Client: My target is a plasmid stabilization system protein from Neorhizobium: MKVVITDEALSDISSITKFIRKDNPPRAISFALELREACRQLGNAPGAFAALSDYPESGIRRRPYGNYVILYRIGGATVEILHIFHGAQDYESALFPKE
My starting nanobody is: QVQLVESGGGLVQPGGSLRLSCAASGFTSEVFGKALMGWFRQAPGQGLEAVAAISVDGGSTYYADSVKGRFTISRDNSKNTLYLQMNSLRAEDTAVYYCAALVEDYERPRIVNLYWGQGTLVTVSS

Modelled complex:
Amino acid sequence: MKVVITDEALSDISSITKFIRKDNPPRAISFALELREACRQLGNAPGAFAALSDYPESGIRRRPYGNYVILYRIGGATVEILHIFHGAQDYESALFPKE
Amino acid sequence: QVQLVESGGGLVQPGGSLRLSCAASGFTSEVFGKALMGWFRQAPGQGLEAVAAISVDGGSTYYADSVKGRFTISRDNSKNTLYLQMNSLRAEDTAVYYCAALVEDYERPRIVNLYWGQGTLVTVSS
Repeated sequence: MKVVITDEALSDISSITKFIRKDNPPRAISFALELREACRQLGNAPGAFAALSDYPESGIRRRPYGNYVILYRIGGATVEILHIFHGAQDYESALFPKE
Repeated sequence: QVQLVESGGGLVQPGGSLRLSCAASGFTSEVFGKALMGWFRQAPGQGLEAVAAISVDGGSTYYADSVKGRFTISRDNSKNTLYLQMNSLRAEDTAVYYCAALVEDYERPRIVNLYWGQGTLVTVSS
């Protein structure tokens, strides 16, 4: 299944990369590669990870990766990578703000 | 069209030396000089290992403990080329070596692009 990294997810990867680059430049390169590969691998097993527990109807799934979480959706013939957040973030409130 | 192309791999005896090159095309020398670049390697059946990196502007270098004192990373911004001098080679240095670059996007400064080469095989065997 084709994997599409959205502009938002690419920005997330870039921010993580810049954060790591400050203290560990070689790891910034390798982790950027690892994240992109983890996203690509979702094309082979798009159903392997659970939906968001508080928003199962959203169709958004989460893949843990180290201290981060890859948020993605299966849409038609593609897997869309929506965001990559730190696991300690309250990313569900950012995605689904209450009125 | 940014591309990284590695060369200089081959078969060498233990204790020997090789120099790897990574030619970067599609970069201006100004952009290349601001890239964070590194060498990575993957032995058969093993994960990817960071070997060496050189910071933006070439001021700082970083080495894996396994290669310190034996390998030297350098770059020539006038030629858009990254180098890895490998001395005192050992059998455990056998791997495919990859060049990589992280470069801030010219049009979208919040974005960092990752470029990765196709690799060059280094075999250390007697």
Where do they meet?

Consultant: The structures and outcomes here are a model's predictions, plausible but not confirmed by experiment. The site is a helical surface spanning target D7 to R36. Binder CDR3 lies across much of it, CDR1 meets target R21, P25 and I29, and CDR2 touches target P26. Framework residues F40 and W116 cover target I29, S30 and L33. Numbering is sequential along each chain, and every mutation is in the binder. Each mutant is compared with the parent, the best design up to that point.

Client: What does L to Y at position 114 do?

Consultant: It is predicted to weaken binding greatly. This CDR3 leucine rests against target A32, L33 and R36, whereas the mutant has no reliable placement. Tyrosine's larger ring probably does not fit.

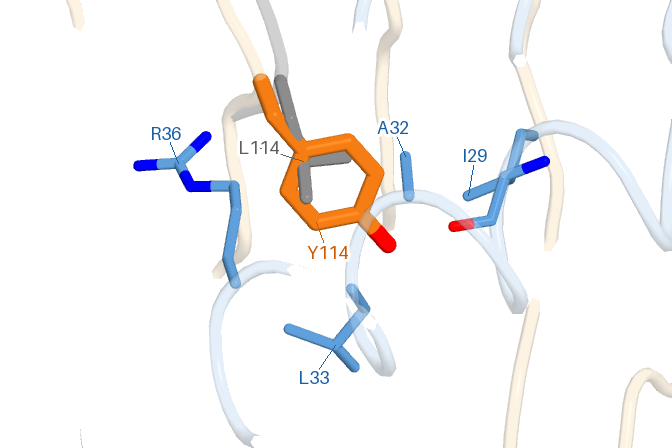
L to Y at position 114, overlaid on the parent's pose, with the old side chain gray, the new one orange and target I29, A32, L33 and R36 blue. In every panel, a dashed line is a polar contact in that particular model; some don't hold up in repeat predictions, and the text doesn't count them.

Client: And A to E at position 100?

Consultant: The modelled interface deteriorates sharply. This CDR3 alanine just grazes target I29, and with glutamate the binding arrangement is uncertain. A larger, charged group is likely unwelcome beside that nonpolar residue.

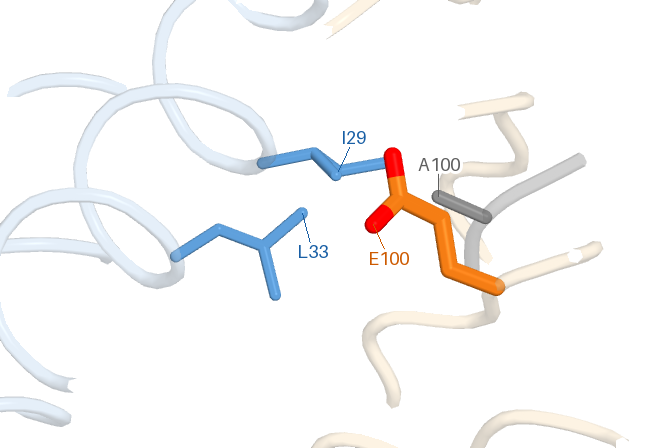
A to E at position 100, near target I29 and L33.

Client: How about V to R at position 112?

Consultant: That is expected to hurt badly. The CDR3 valine lies against target S14 and K18, and its backbone hydrogen-bonds to S14. The mutant has no dependable pose, perhaps because arginine brings bulk and positive charge close to K18.

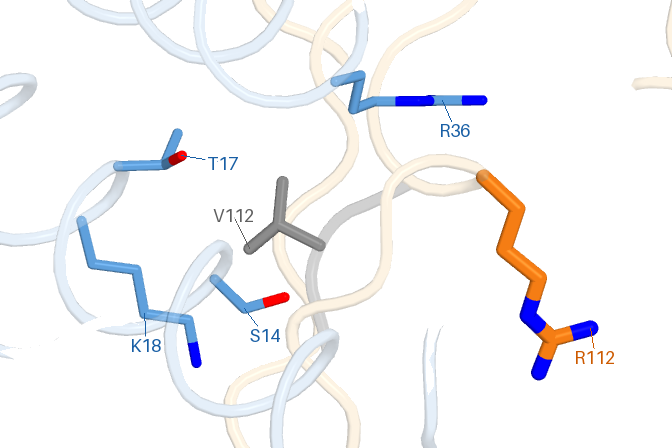
V to R at position 112 on the parent's pose, with target S14, T17, K18 and R36.

Client: What happens with Y to A at position 62?

Consultant: Predicted binding is far weaker. The CDR2 tyrosine leans on target P26, a favorable pairing of aromatic ring and proline. Alanine is presumably too short to reach it, and no convincing complex emerges.

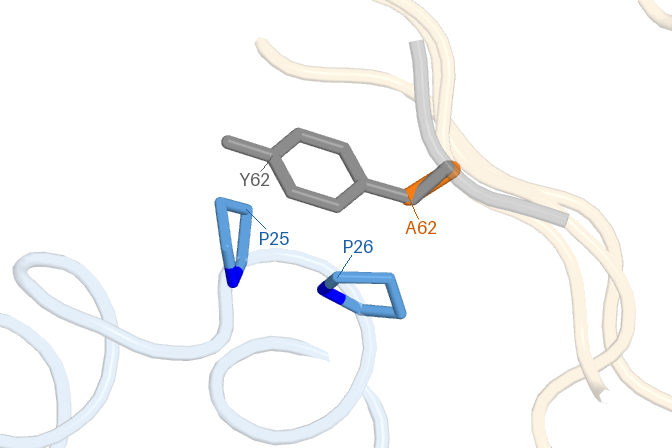
Y to A at position 62, beside target P25 and P26.

Client: L to N at position 102?

Consultant: The modelled interface deteriorates severely. This CDR3 leucine nestles among target T17, A28 and I29. Asparagine leaves the pose unresolved, plausibly because its polar amide is costly to bury in a largely nonpolar patch.

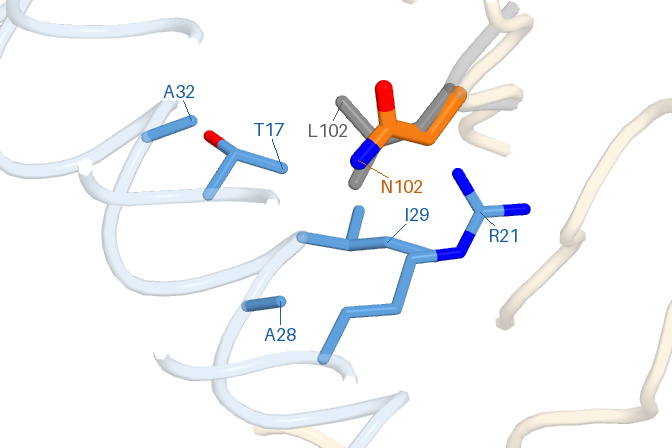
L to N at position 102, among target T17, R21, A28, I29 and A32.

Client: What about P to Q at position 109?

Consultant: It is expected to hurt. The CDR3 proline's backbone hydrogen-bonds to target K18, while glutamine only brushes target S14 and K18. The binder shifts, its L36 leaving target R21 and its I111 leaving target L10 and S11. Proline's rigidity may hold the loop in shape.

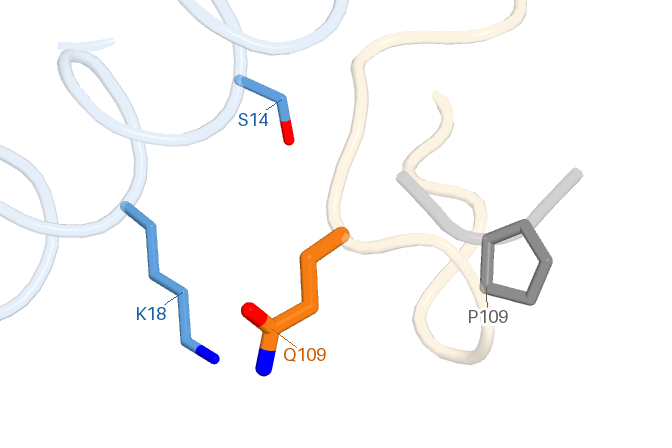
P to Q at position 109, with the parent overlaid on the new pose near target S14 and K18.

Client: And A to Y at position 53?

Consultant: Binding is predicted to weaken. The CDR2 alanine sits against target P26, and the mutant cannot be placed with confidence. There seems to be too little room for a ring.

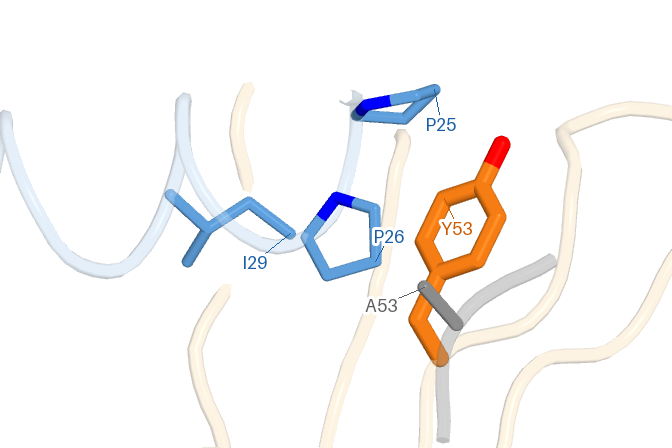
A to Y at position 53, facing target P25, P26 and I29.

Client: How does S to E at position 55 fare?

Consultant: The modelled interface improves, and this becomes the parent. The CDR2 serine has no consistent partner, but glutamate forms a salt bridge with target R21 and touches target P25. Binder E104 loses its own bridge to R21, so position 55 may be the better place to pair with that charge.

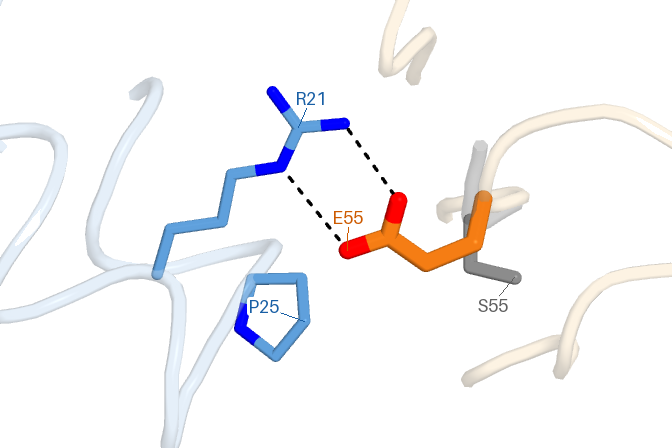
S to E at position 55, with target R21 and P25.

Client: G to H at position 38?

Consultant: A large loss of binding is predicted. This CDR1 glycine lies at the edge of contact with target I29, and histidine gives no trustworthy pose. Its ring probably crowds a tight space.

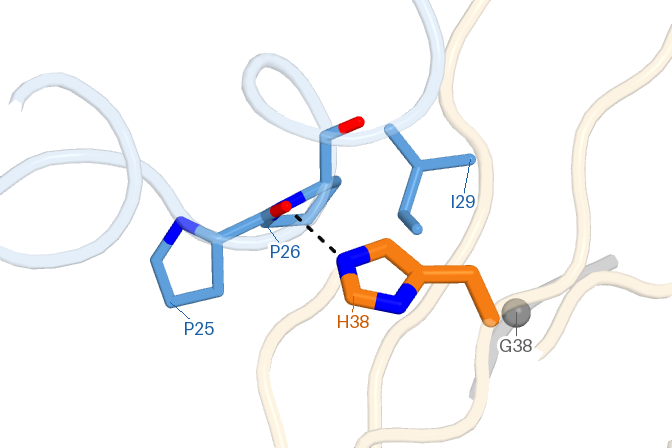
G to H at position 38, near target P25, P26 and I29.

Client: What does D to G at position 57 do?

Consultant: The modelled interface is essentially unchanged, so the parent stays. Neither residue steadily engages the target from this CDR2 position.

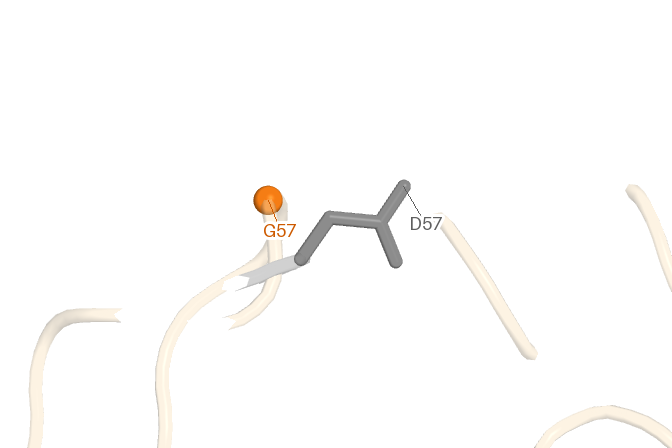
D to G at position 57, with no target residue close enough to show.

Client: Suppose E to H at position 55 comes with Y to L at position 62.

Consultant: Together they are expected to hurt greatly. Histidine still touches target P25 but loses the salt bridge to target R21, which returns to binder E104. Leucine reaches only target P26, where the parent's tyrosine covers both P25 and P26. Either loss could contribute.

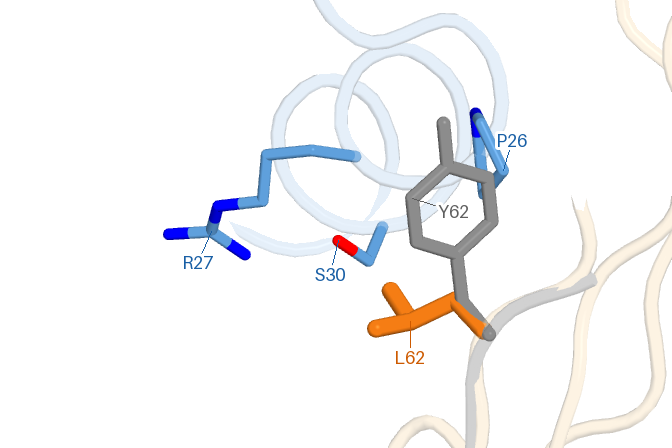
Y to L at position 62, with the parent overlaid on the new pose near target P26, R27 and S30.

Client: And Y to M at position 62?

Consultant: Predicted binding holds about level, and the parent is kept. Methionine preserves contact with target P25 and P26, suggesting that reach and nonpolar surface matter more here than aromaticity.

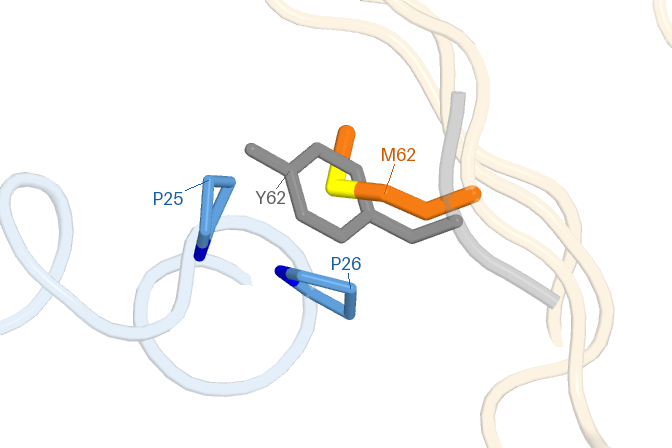
Y to M at position 62, beside target P25 and P26.

Client: E to W at position 55?

Consultant: The modelled interface deteriorates. Tryptophan keeps the contact with target P25 but cannot form glutamate's salt bridge to target R21. Binder E104 takes that bridge back, apparently without making up the difference.

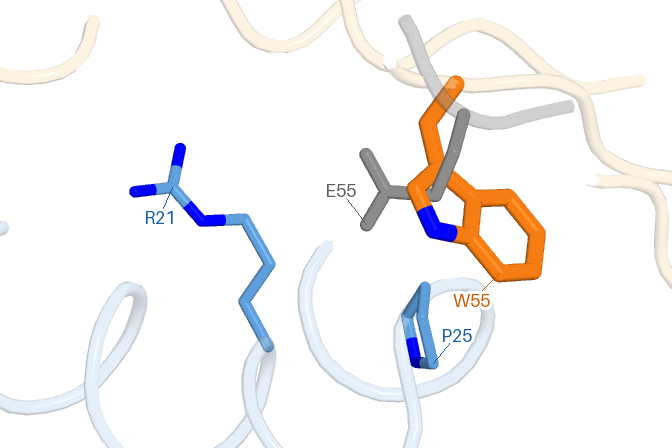
E to W at position 55, with target R21 and P25.

Client: What about G to I at position 38 with Y to W at position 62?

Consultant: The pair is predicted to weaken binding drastically. The parent's glycine skims target I29 and its tyrosine covers target P25 and P26, but the mutant has no credible pose. Crowding at 38 would agree with the histidine result, though the two mutations' effects cannot be separated.

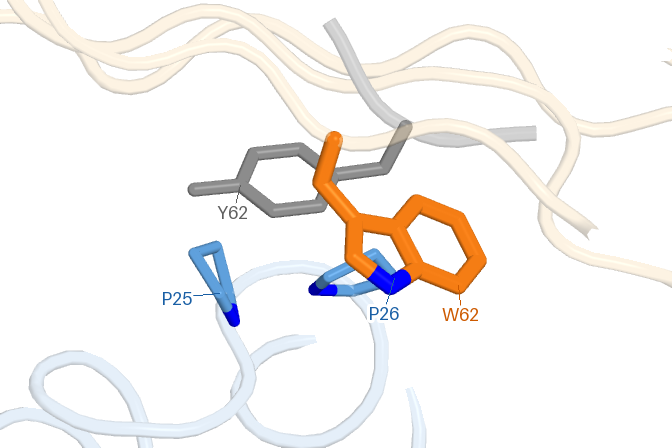
Y to W at position 62, near target P25 and P26.

Client: And G to D at position 58 with Y to E at position 106?

Consultant: The pair is predicted to strengthen binding, and both mutations enter the parent. Neither position, in CDR2 and CDR3 respectively, holds a steady target contact before or after, although binder K34 gains a backbone hydrogen bond to target R21. Added negative charge may suit this arginine-bearing site, or the loops may settle differently, but neither mutation can be credited alone.

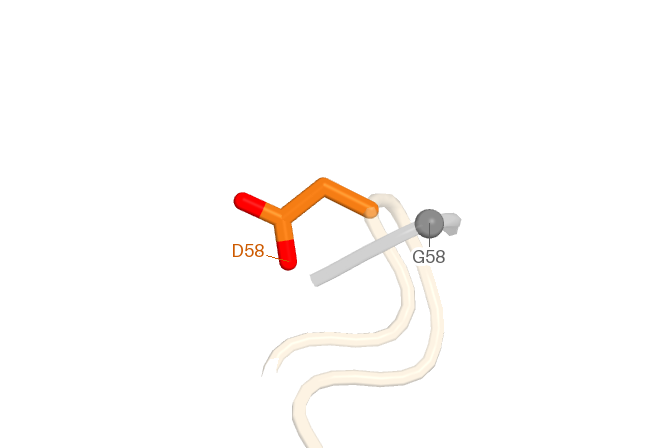
G to D at position 58, with the parent overlaid on the new pose and no target residue nearby.

Client: V to A at position 103?

Consultant: It is expected to help, and it is carried forward. Neither residue at this CDR3 position has a lasting target contact. Binder L102 actually loses touch with target T17, and binder V112 with target K18, so the contacts do not explain the gain.

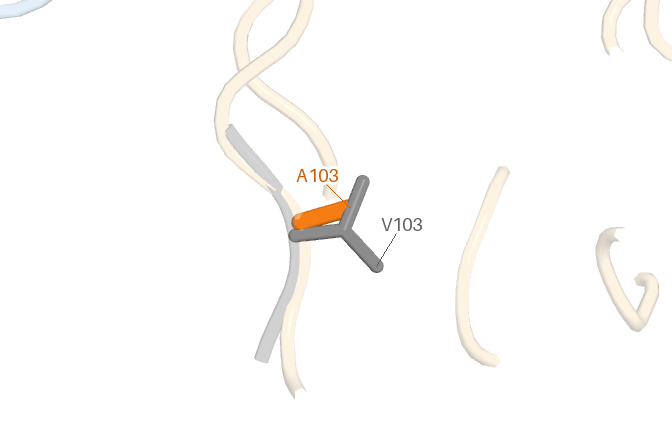
V to A at position 103, with no target residue in range.

Client: How about L to I at position 114?

Consultant: Predicted binding weakens. Isoleucine retains target A32 and L33 but loses leucine's packing and backbone hydrogen bond with target R36, while binder F40 picks up target S30. As with tyrosine, shape seems to matter: a branch next to the backbone may fit less well.

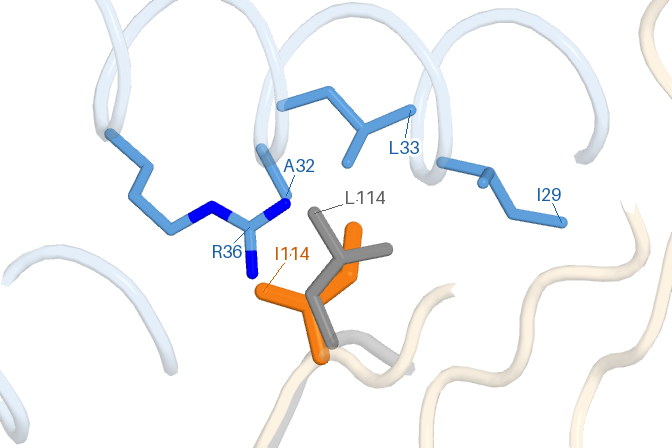
L to I at position 114, among target I29, A32, L33 and R36.

Client: What about A to D at position 35 with E to M at position 55?

Consultant: The modelled interface deteriorates steeply. The CDR1 alanine's faint contact with target R21 disappears with aspartate, and methionine lies against target R21 and P25 without a salt bridge. The backbone hydrogen bonds from binder K34 to target R21 and binder L114 to target R36 also go. Losing the charge at 55 plausibly contributes, but each mutation's share is unknown.

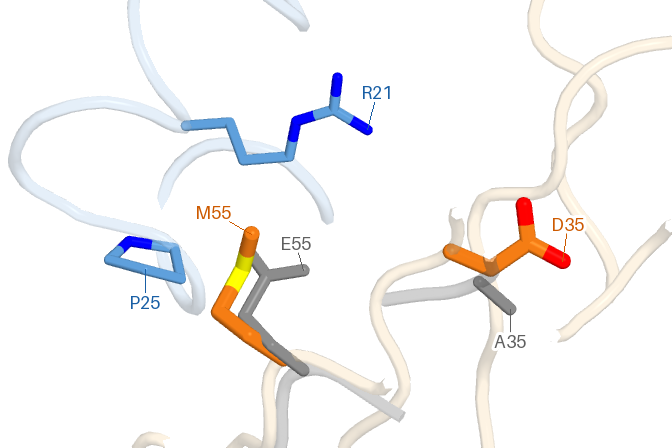
A to D at position 35 and E to M at position 55, with target R21 and P25.

Client: And A to K at position 35?

Consultant: That is expected to hurt severely. Like alanine, lysine scarcely meets target R21, and binder V112 even regains target K18. Repulsion from R21 is possible, but the contacts do not account for so large a loss.

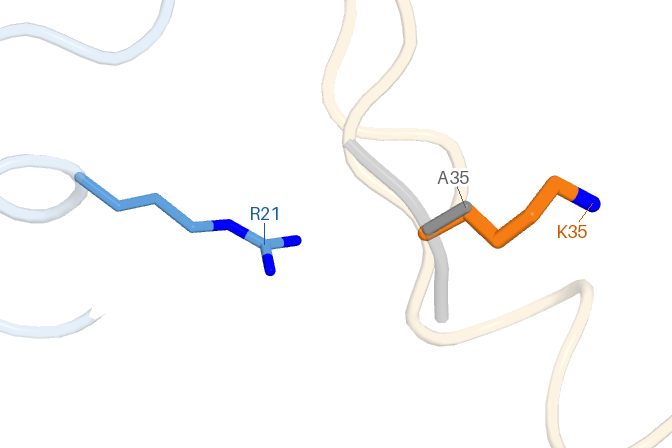
A to K at position 35, beside target R21.

Client: Which design comes out best overall?

Consultant: The one with S to E at position 55, G to D at position 58, V to A at position 103 and Y to E at position 106. Its interface is confidently modelled and far better than the starting one. Its sequence is: QVQLVESGGGLVQPGGSLRLSCAASGFTSEVFGKALMGWFRQAPGQGLEAVAAIEVDDGSTYYADSVKGRFTISRDNSKNTLYLQMNSLRAEDTAVYYCAALAEDEERPRIVNLYWGQGTLVTVSS

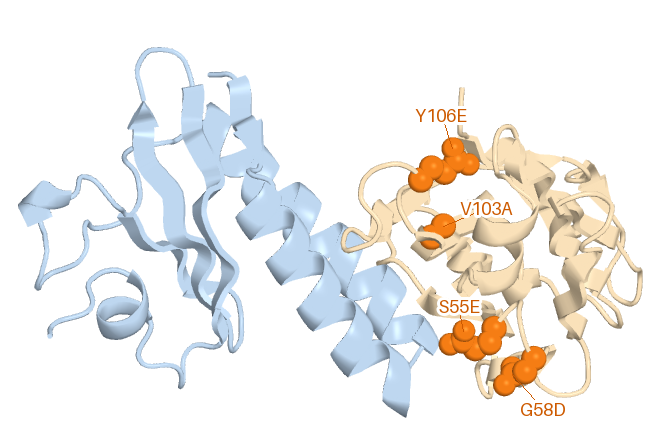
The whole complex, with the target pale blue, the binder pale orange and side chains that differ from the start as orange spheres.

Client: So what does this target want from a binder?

Consultant: The predictions favor closely fitted nonpolar contacts bordered by charge pairs. In the binder, that means leucine at 102 against target A28 and I29, leucine at 114 against target A32, L33 and R36, and tyrosine or methionine at 62 across target P25 and P26. Glutamate is preferred at 55 to pair with target R21, as are valine at 112 by target S14 and proline at 109.

Binder L36, F40, I111 and W116 add packing, and binder R108 pairs with target D7, though no mutant tests them. Away from direct contact, the predictions favor alanine at 103 and the acidic pair at 58 and 106. They argue against bulk at binder positions 38 and 53, glutamate at 100, asparagine at 102, lysine at 35 and arginine at 112.